User: A glutamate on a target helix sits ringed by antibody heavy-chain residues. The target is acyl carrier protein from Flavobacteriaceae, and the binder is an antibody Fv.

Target: MKEQLIAIVKEALELENENVSLTDHLSSYESWDSLGRLSLMALIDESFDIQLSDEEFNSFETIEDLHKALVAKKQ

Starting Fv: VH: QVQLQQSGTELVMPGASVKMSCKASGYLFTLTSMHWVKQRPGQGLEWIGSIKPRNGATSHNEKFKGKATLTVDESSSTAYMQLSSLTSEDSAVYFCSRMTFRYKTLKYWGQGTSVTVSS VL: DIVLTQSPAILSVSPGERVSFSCRASQNINKSLHWYQQRTNESPRLIIKYASILQSGIPSRFSGSGSGTDFTLSINSVESEDIADYYCQQSFTTLLTFGGGTKLELK

The predicted pose of the binder on its target:
Amino acid sequence: MKEQLIAIVKEALELENENVSLTDHLSSYESWDSLGRLSLMALIDESFDIQLSDEEFNSFETIEDLHKALVAKKQ
Amino acid sequence: QVQLQQSGTELVMPGASVKMSCKASGYLFTLTSMHWVKQRPGQGLEWIGSIKPRNGATSHNEKFKGKATLTVDESSSTAYMQLSSLTSEDSAVYFCSRMTFRYKTLKYWGQGTSVTVSS
Amino acid sequence: DIVLTQSPAILSVSPGERVSFSCRASQNINKSLHWYQQRTNESPRLIIKYASILQSGIPSRFSGSGSGTDFTLSINSVESEDIADYYCQQSFTTLLTFGGGTKLELK
């Protein structure tokens, strides 16, 4: 799940040529705007069949926060 | 790094079929669609169609329905295009290109496969 | 299908001149219009995305503008390395189309 999530974040935020780690703050990326968030939500739904609410999604500071939420949803 | 490596040059007879490959690396292959583009010598770019690797769903330019068959092998991260009933009009360079999700652009391109249909 | 009409077919300019490429869509495609450069014997290269966003690694002398049906690619000071064919392409629908291309050449 972690490696897939990093790949999904890179695609949604156009970070394919950058180092991305779970501890990175989402707000540090210029691409973390409404389109980036919608793209990320759509790719998560397509890849994991998980629909996050806007409230949940806006609460995440790091990619690790997002990973923890996805793990919790699959349990 | 995202890379698309296409199979080599094809010299084929009229009426035959040819199957070319596009091997993807450096990204999660199932994440976005793979597109195929035709370019005849000295001519422009012509979109053939696309395939979603995750479920095999395809879209085609109407001109290429029945001409081009698009498939994927997820386990090898490879997309394929088969051209059937070849004529001299099929002599071209064929590119694969990976679409980006955010802006739906053809950002990453293979090097092209040259097909020559001899008489 | 959405038809993209590029004009002119050929642009002949001297180095250092400003040049503009036109692309017109047969229907409103909002800003879902992208520009590609193709040098001789090379694969196409994305230069402008979403009508006006410069792709990373592309020189700042390139710019794009437009929305709806009328789109422009500009080079504010042409260099010899810019000699290529230029294509617009829309992704407003899943049935992608390219314009016919404009060839940029030096006088």

How do they meet?

Reply: All structures and binding outcomes here come from computation, not measurement. Numbering each chain sequentially, that glutamate is target Glu11. It pairs with heavy Arg98 and touches heavy Leu31, Thr32 and Phe101. Other basic antibody residues reach target Glu14, Glu16 and Asp33 in nearby loops. Each mutant is compared with the parent sequence, the best design so far.

User: Heavy Lys52, in CDR-H2, has no steady target contact. With histidine in place of Lys52, where does the mutant land relative to the parent sequence?

Reply: Above it in predicted binding, so histidine is carried forward. It makes no steady contact either, leaving the gain unexplained.

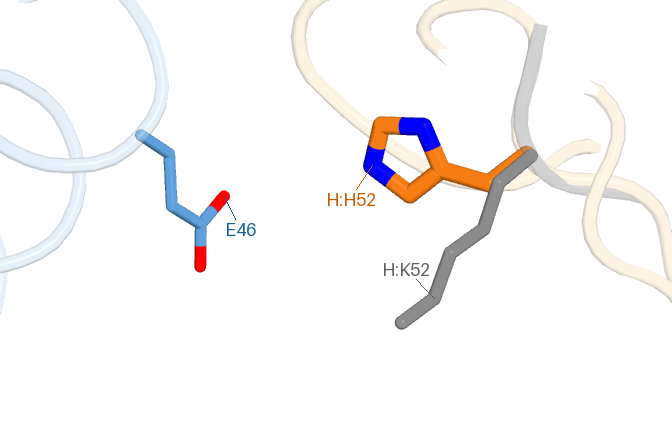
Histidine in place of heavy Lys52 near target Glu46, with the old side chain gray, the new orange and target residues blue. Only one of the repeated predictions is pictured each time, with dashes for its possible hydrogen bonds; some don't hold up in repeat predictions, and the text doesn't count them.

User: Heavy Arg102, in CDR-H3, salt-bridges target Asp33, hydrogen-bonds to the Ser31 backbone and lies against Glu14, Ser31 and Leu35. Is binding impaired by asparagine in place of Arg102?

Reply: Yes, it's predicted to be impaired. Asparagine hydrogen-bonds to target Glu14, Ser39 and the Ala12 backbone, but these apparently cannot replace a charged group reaching Asp33. Heavy Thr32 and Tyr103 also lose contacts.

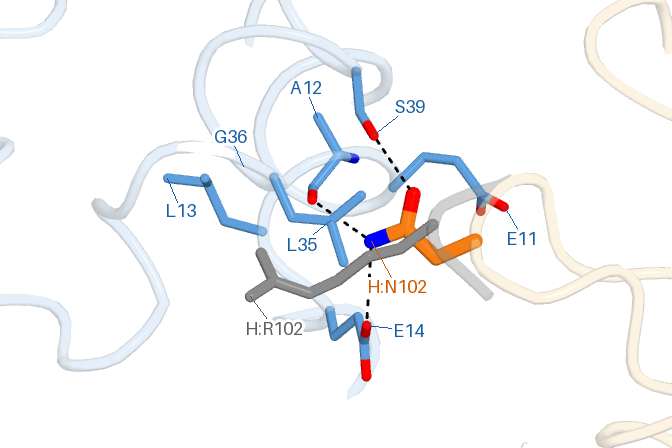
Asparagine in place of heavy Arg102, with target Ala12, Glu14 and Ser39.

User: Heavy Phe101, in CDR-H3, touches target Glu11, Ser39, Ala42 and Leu43, with a backbone hydrogen bond to Glu11. Assume proline in place of Phe101. Is binding predicted to drop?

Reply: Yes, sharply, and no reliable complex emerges. Proline lacks a backbone NH and constrains the loop, which may disrupt the bond to Glu11.

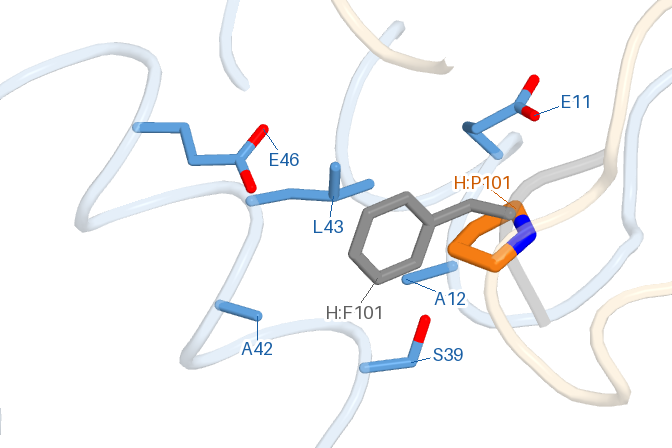
Proline in place of heavy Phe101, with target Glu11, Ser39 and Leu43.

User: Heavy Lys107, in CDR-H3, salt-bridges target Glu16. Is arginine in place of Lys107 a help, a hindrance, or neither?

Reply: Neither, in the predictions, so lysine stays. Arginine only grazes target Asn17, suggesting that this salt bridge is dispensable.

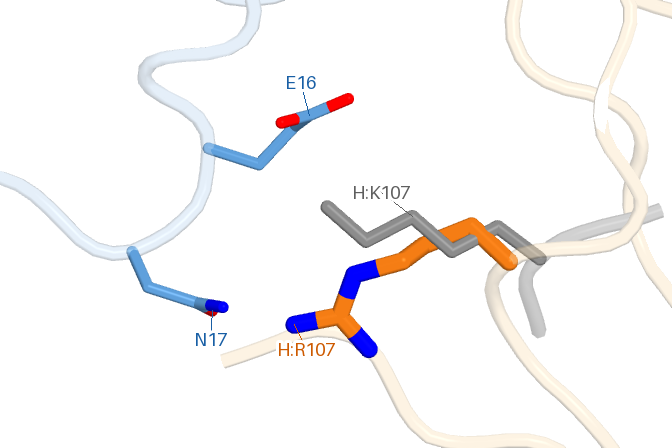
Arginine in place of heavy Lys107, with target Glu16 and Asn17.

User: Heavy Leu28, in CDR-H1, now just brushes target Gln4 and Ala7. What happens with isoleucine in place of Leu28?

Reply: Predicted binding weakens. Isoleucine sits closer against both, but heavy Leu31 loses target Ile8 and heavy Tyr108 loses target Glu16. Branching near the backbone may shift the overall fit.

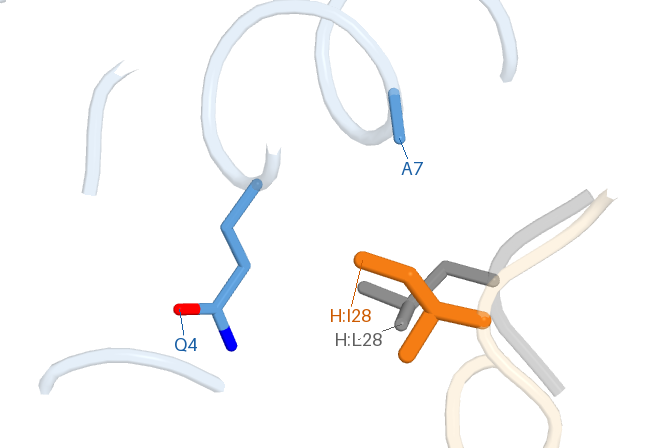
Isoleucine in place of heavy Leu28, with target Gln4 and Ala7.

User: Light Lys49, in the framework, salt-bridges target Glu14. Is arginine in place of Lys49 likely to make the binder stickier?

Reply: No, predicted binding is unchanged, and lysine remains. Arginine forms the same bridge, so either positive group seems adequate.

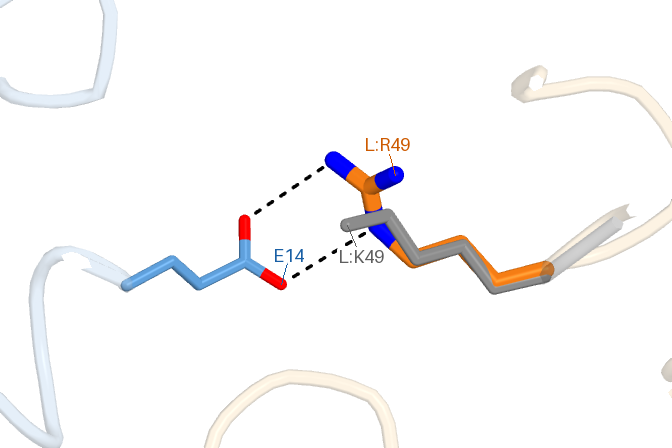
Arginine in place of light Lys49, with target Glu14.

User: Heavy Arg102 reaches past target Leu35 to Ser31 and Asp33. Where does phenylalanine in place of Arg102 land?

Reply: Far below the parent sequence in predicted binding, with no dependable placement on the target. A bulky, uncharged ring probably suits this acidic spot poorly.

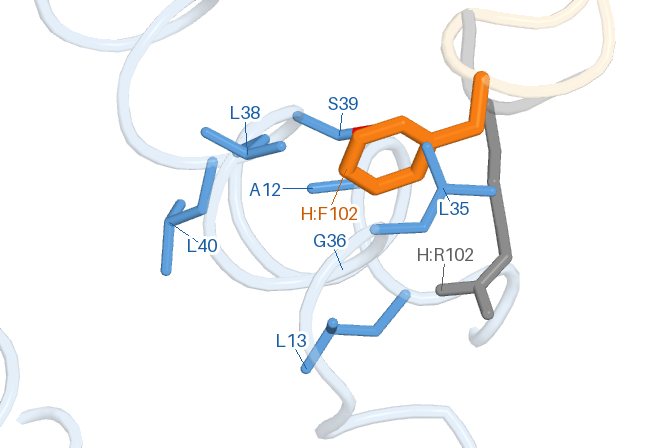
Phenylalanine in place of heavy Arg102, overlaid on the parent pose, with target Leu35, Gly36 and Ser39.

User: Heavy Arg54, in CDR-H2, lightly touches target Glu46. Is binding impaired by proline in place of Arg54?

Reply: Yes, the prediction is weaker. Proline has no steady target contact. Losing a positive charge near Glu46, or stiffening the loop, could be responsible.

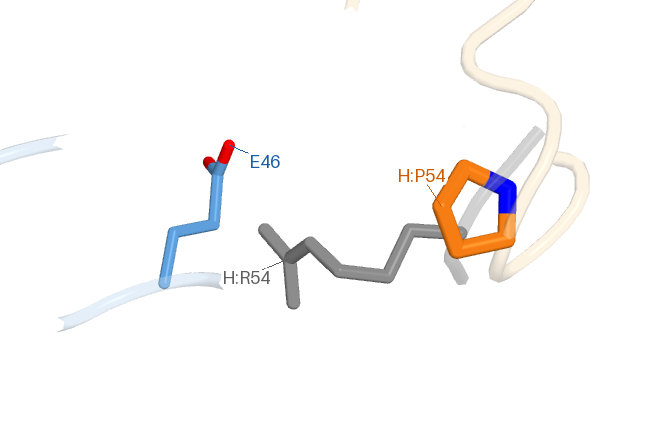
Proline in place of heavy Arg54, with target Glu46.

User: Light Asn30, in CDR-L1, makes no lasting target contact. Assume glycine in place of Asn30. Is binding predicted to drop?

Reply: No, it's predicted to stay level, and asparagine is kept. Glycine is also clear of the target, which probably explains the indifference.

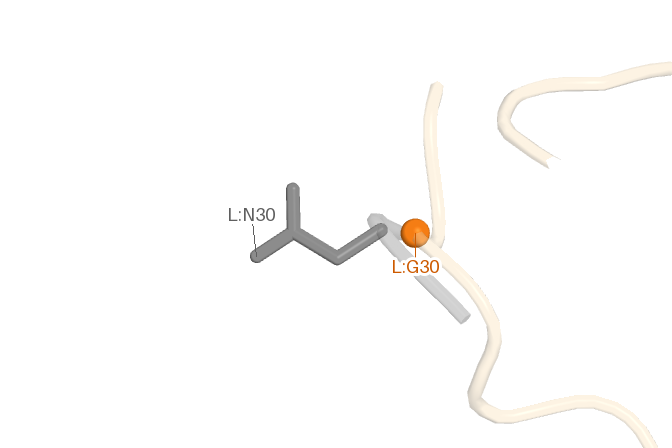
Glycine in place of light Asn30, with no target residue close enough to draw.

User: Heavy Arg102 bonds to target Ser31 and Asp33. What's your verdict on lysine in place of Arg102?

Reply: A predicted help, and it joins the parent sequence. Lysine keeps the Asp33 salt bridge and Ser31 backbone bond, while lying along Glu14, Leu35 and now Gly36. Its slimmer tip may deliver the charge with a better fit.

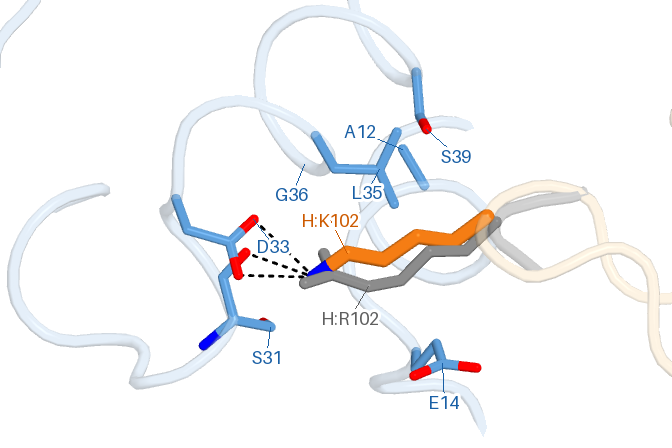
Lysine in place of heavy Arg102, with target Ser31, Asp33 and Gly36.

User: Heavy Lys102 now holds those contacts. What happens with leucine in place of Lys102?

Reply: Predicted binding gets much weaker, and the model cannot settle on a complex. Leucine offers hydrocarbon but no way to bond with Ser31 or Asp33, the likely cause.

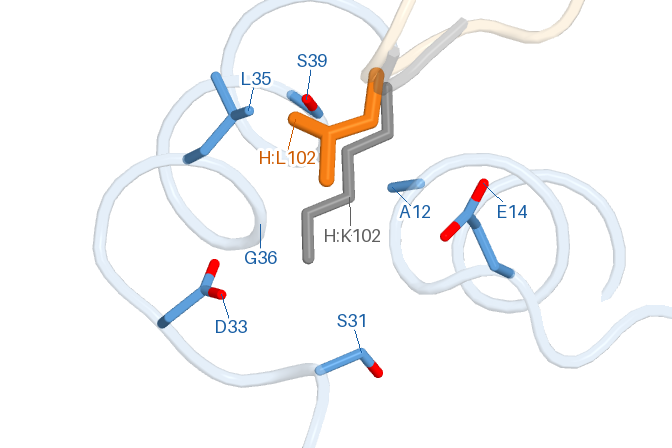
Leucine in place of heavy Lys102, overlaid on the parent pose, with target Ser31, Asp33 and Leu35.

User: Heavy Phe101 rests on target Glu11, Ser39, Ala42 and Leu43, and light Lys49 pairs with target Glu14. Are histidine in place of Phe101 and arginine in place of Lys49, together, likely to make the binder stickier?

Reply: Yes, predicted stickier, and both are carried forward. Histidine gives up Ala42, keeps the other contacts and hydrogen-bonds to Ser39, whose hydroxyl plausibly suits a polar ring. Arginine retains the Glu14 bridge. Heavy Leu28 and Leu31 gain target Ala7, and heavy Lys102 gains target Ser39. Arginine alone was neutral earlier, but histidine is not tested alone, so the credit goes to the pair.

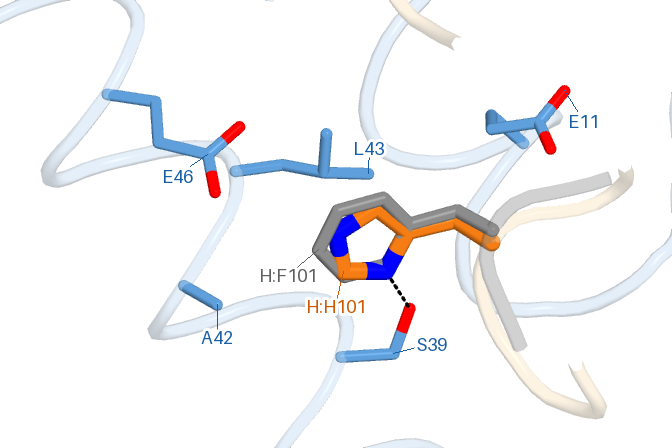
Histidine in place of heavy Phe101, with target Glu11, Ser39 and Leu43.

User: Heavy Lys102 bonds to target Ser31 and Asp33 and lies along Glu14, Leu35, Gly36 and Ser39. Where does isoleucine in place of Lys102 land?

Reply: Far below the parent sequence, by prediction. Isoleucine keeps that packing and adds target Leu13, while heavy Lys107 gains a bridge to target Glu14. But the Ser31 and Asp33 bonds vanish, and heavy Leu31 loses target Ala7. Packing alone seems insufficient here.

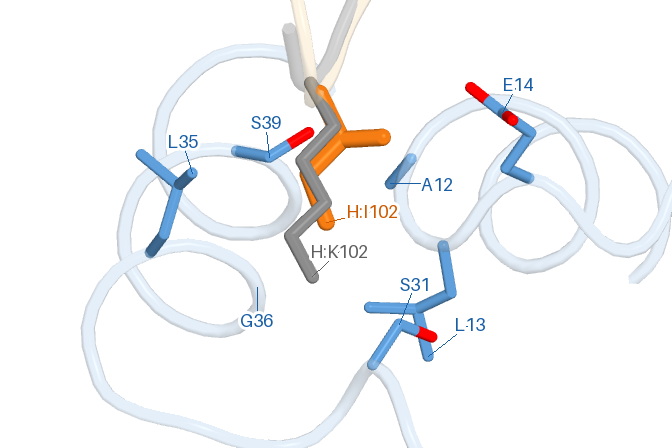
Isoleucine in place of heavy Lys102, with target Leu13, Ser31 and Leu35.

User: Heavy Tyr103, in CDR-H3, lies against target Glu14 and Leu35. Is binding impaired by valine in place of Tyr103?

Reply: Yes, severely in the predictions. Valine merely skims Glu14 and misses Leu35. Neighboring contacts shift, and heavy Lys107 and light Arg49 lose their salt bridges, so the ring may brace the wider interface.

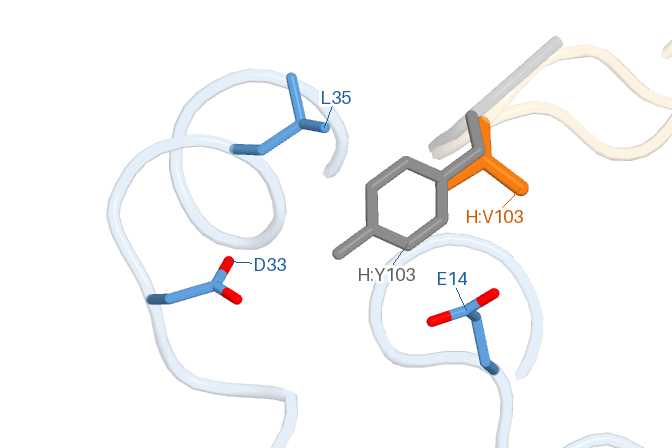
Valine in place of heavy Tyr103, with target Glu14 and Leu35.

User: Assume phenylalanine in place of Tyr103, at that same heavy-chain position against target Glu14 and Leu35. Is binding predicted to drop?

Reply: No, it's predicted to hold level, and tyrosine stays. Phenylalanine preserves both contacts, suggesting the hydroxyl adds little.

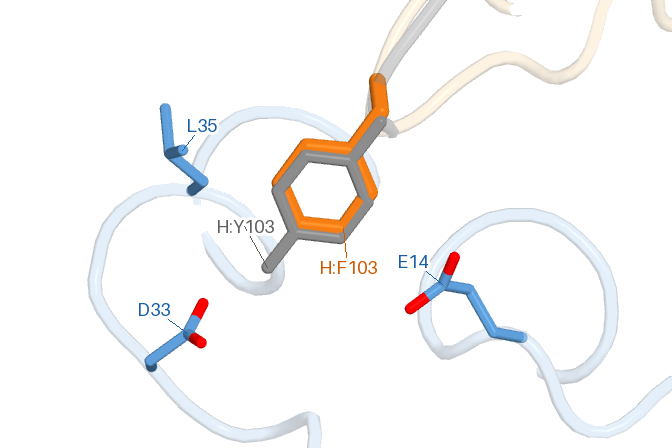
Phenylalanine in place of heavy Tyr103, with target Glu14 and Leu35.

User: And your verdict on arginine in place of heavy Tyr103, beside those same target residues?

Reply: A large predicted hindrance, with no trustworthy binding pose. Despite the nearby acids, a flexible charged chain probably cannot replace a flat ring against Leu35.

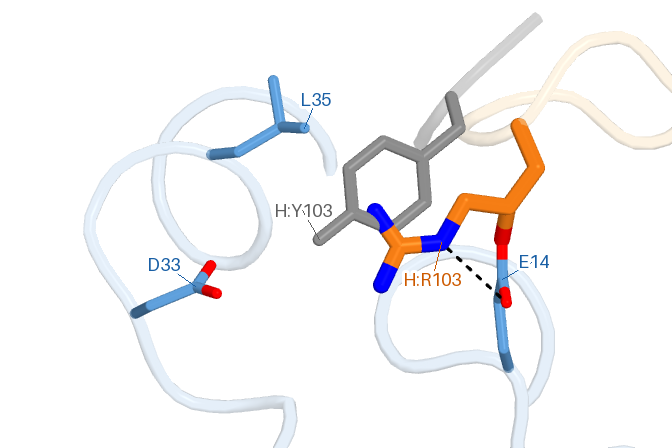
Arginine in place of heavy Tyr103, with target Glu14, Asp33 and Leu35.

User: Light Lys31, in CDR-L1, has no stable target contact. What happens with serine in place of Lys31?

Reply: Predicted binding is roughly unchanged, so lysine stays. Serine makes no stable contact either, and charge this far out appears to matter little.

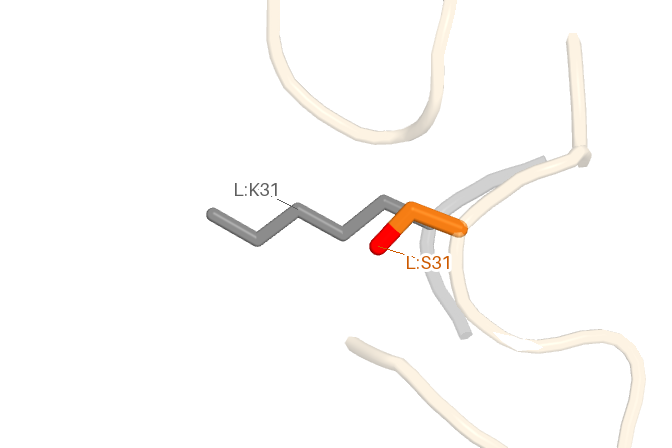
Serine in place of light Lys31, with no target residue close enough to draw.

User: Heavy Thr32, in CDR-H1, sits against target Glu11. Is asparagine in place of Thr32 likely to make the binder stickier?

Reply: No, it's predicted to be far less sticky. Asparagine keeps the contact and adds a hydrogen bond to Glu11, while heavy Leu28 loses target Ala7. These changes don't readily explain so large a drop, though threonine's shape may suit this crowded spot.

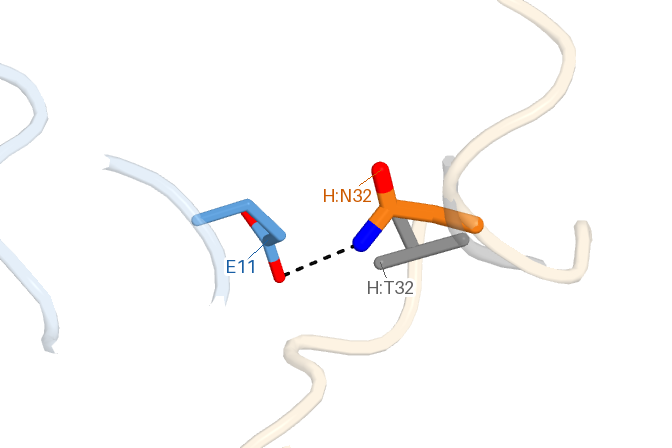
Asparagine in place of heavy Thr32, with target Glu11.

User: Which design comes out best?

Reply: The one carrying heavy His52, His101 and Lys102 with light Arg49. Its predicted binding is far better than the starting design's, and its interface is modelled with confidence.

Final Fv: VH: QVQLQQSGTELVMPGASVKMSCKASGYLFTLTSMHWVKQRPGQGLEWIGSIHPRNGATSHNEKFKGKATLTVDESSSTAYMQLSSLTSEDSAVYFCSRMTHKYKTLKYWGQGTSVTVSS VL: DIVLTQSPAILSVSPGERVSFSCRASQNINKSLHWYQQRTNESPRLIIRYASILQSGIPSRFSGSGSGTDFTLSINSVESEDIADYYCQQSFTTLLTFGGGTKLELK

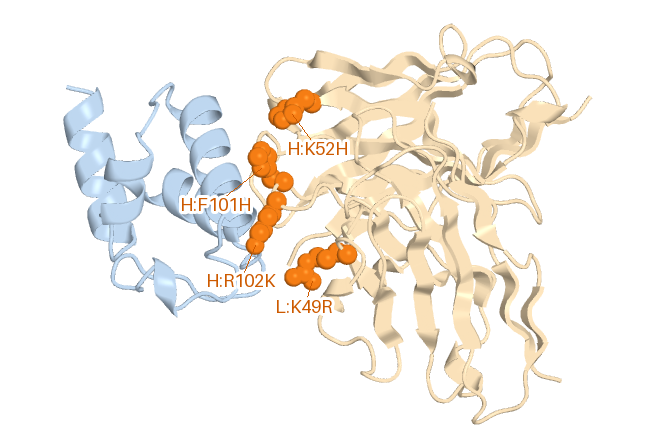
The final complex, with the target pale blue, the binder pale orange and changed side chains as orange spheres.

User: What does this target want from a binder?

Reply: The predictions favor an interface centered on CDR-H3. Heavy position 102 needs a long, positive side chain reaching target Ser31 and Asp33, preferably lysine. Heavy 103 needs an aromatic ring against target Glu14 and Leu35. Heavy 101 suits a ring over target Ser39 and Leu43, with a backbone bond to Glu11; histidine there, together with light Arg49, fares best.

Around these, the favored design pairs heavy Arg98 with target Glu11, keeps heavy Leu28, Leu31 and Thr32 on that helix, and places a positive residue at light 49 for target Glu14. Heavy His52 is favored for unclear reasons, while heavy 107 and light 30 and 31 tolerate the changes tried.

In the heavy chain, the predictions argue against uncharged residues at 102, valine or arginine at 103, proline at 54 or 101, isoleucine at 28 and asparagine at 32, even where these add contacts of their own.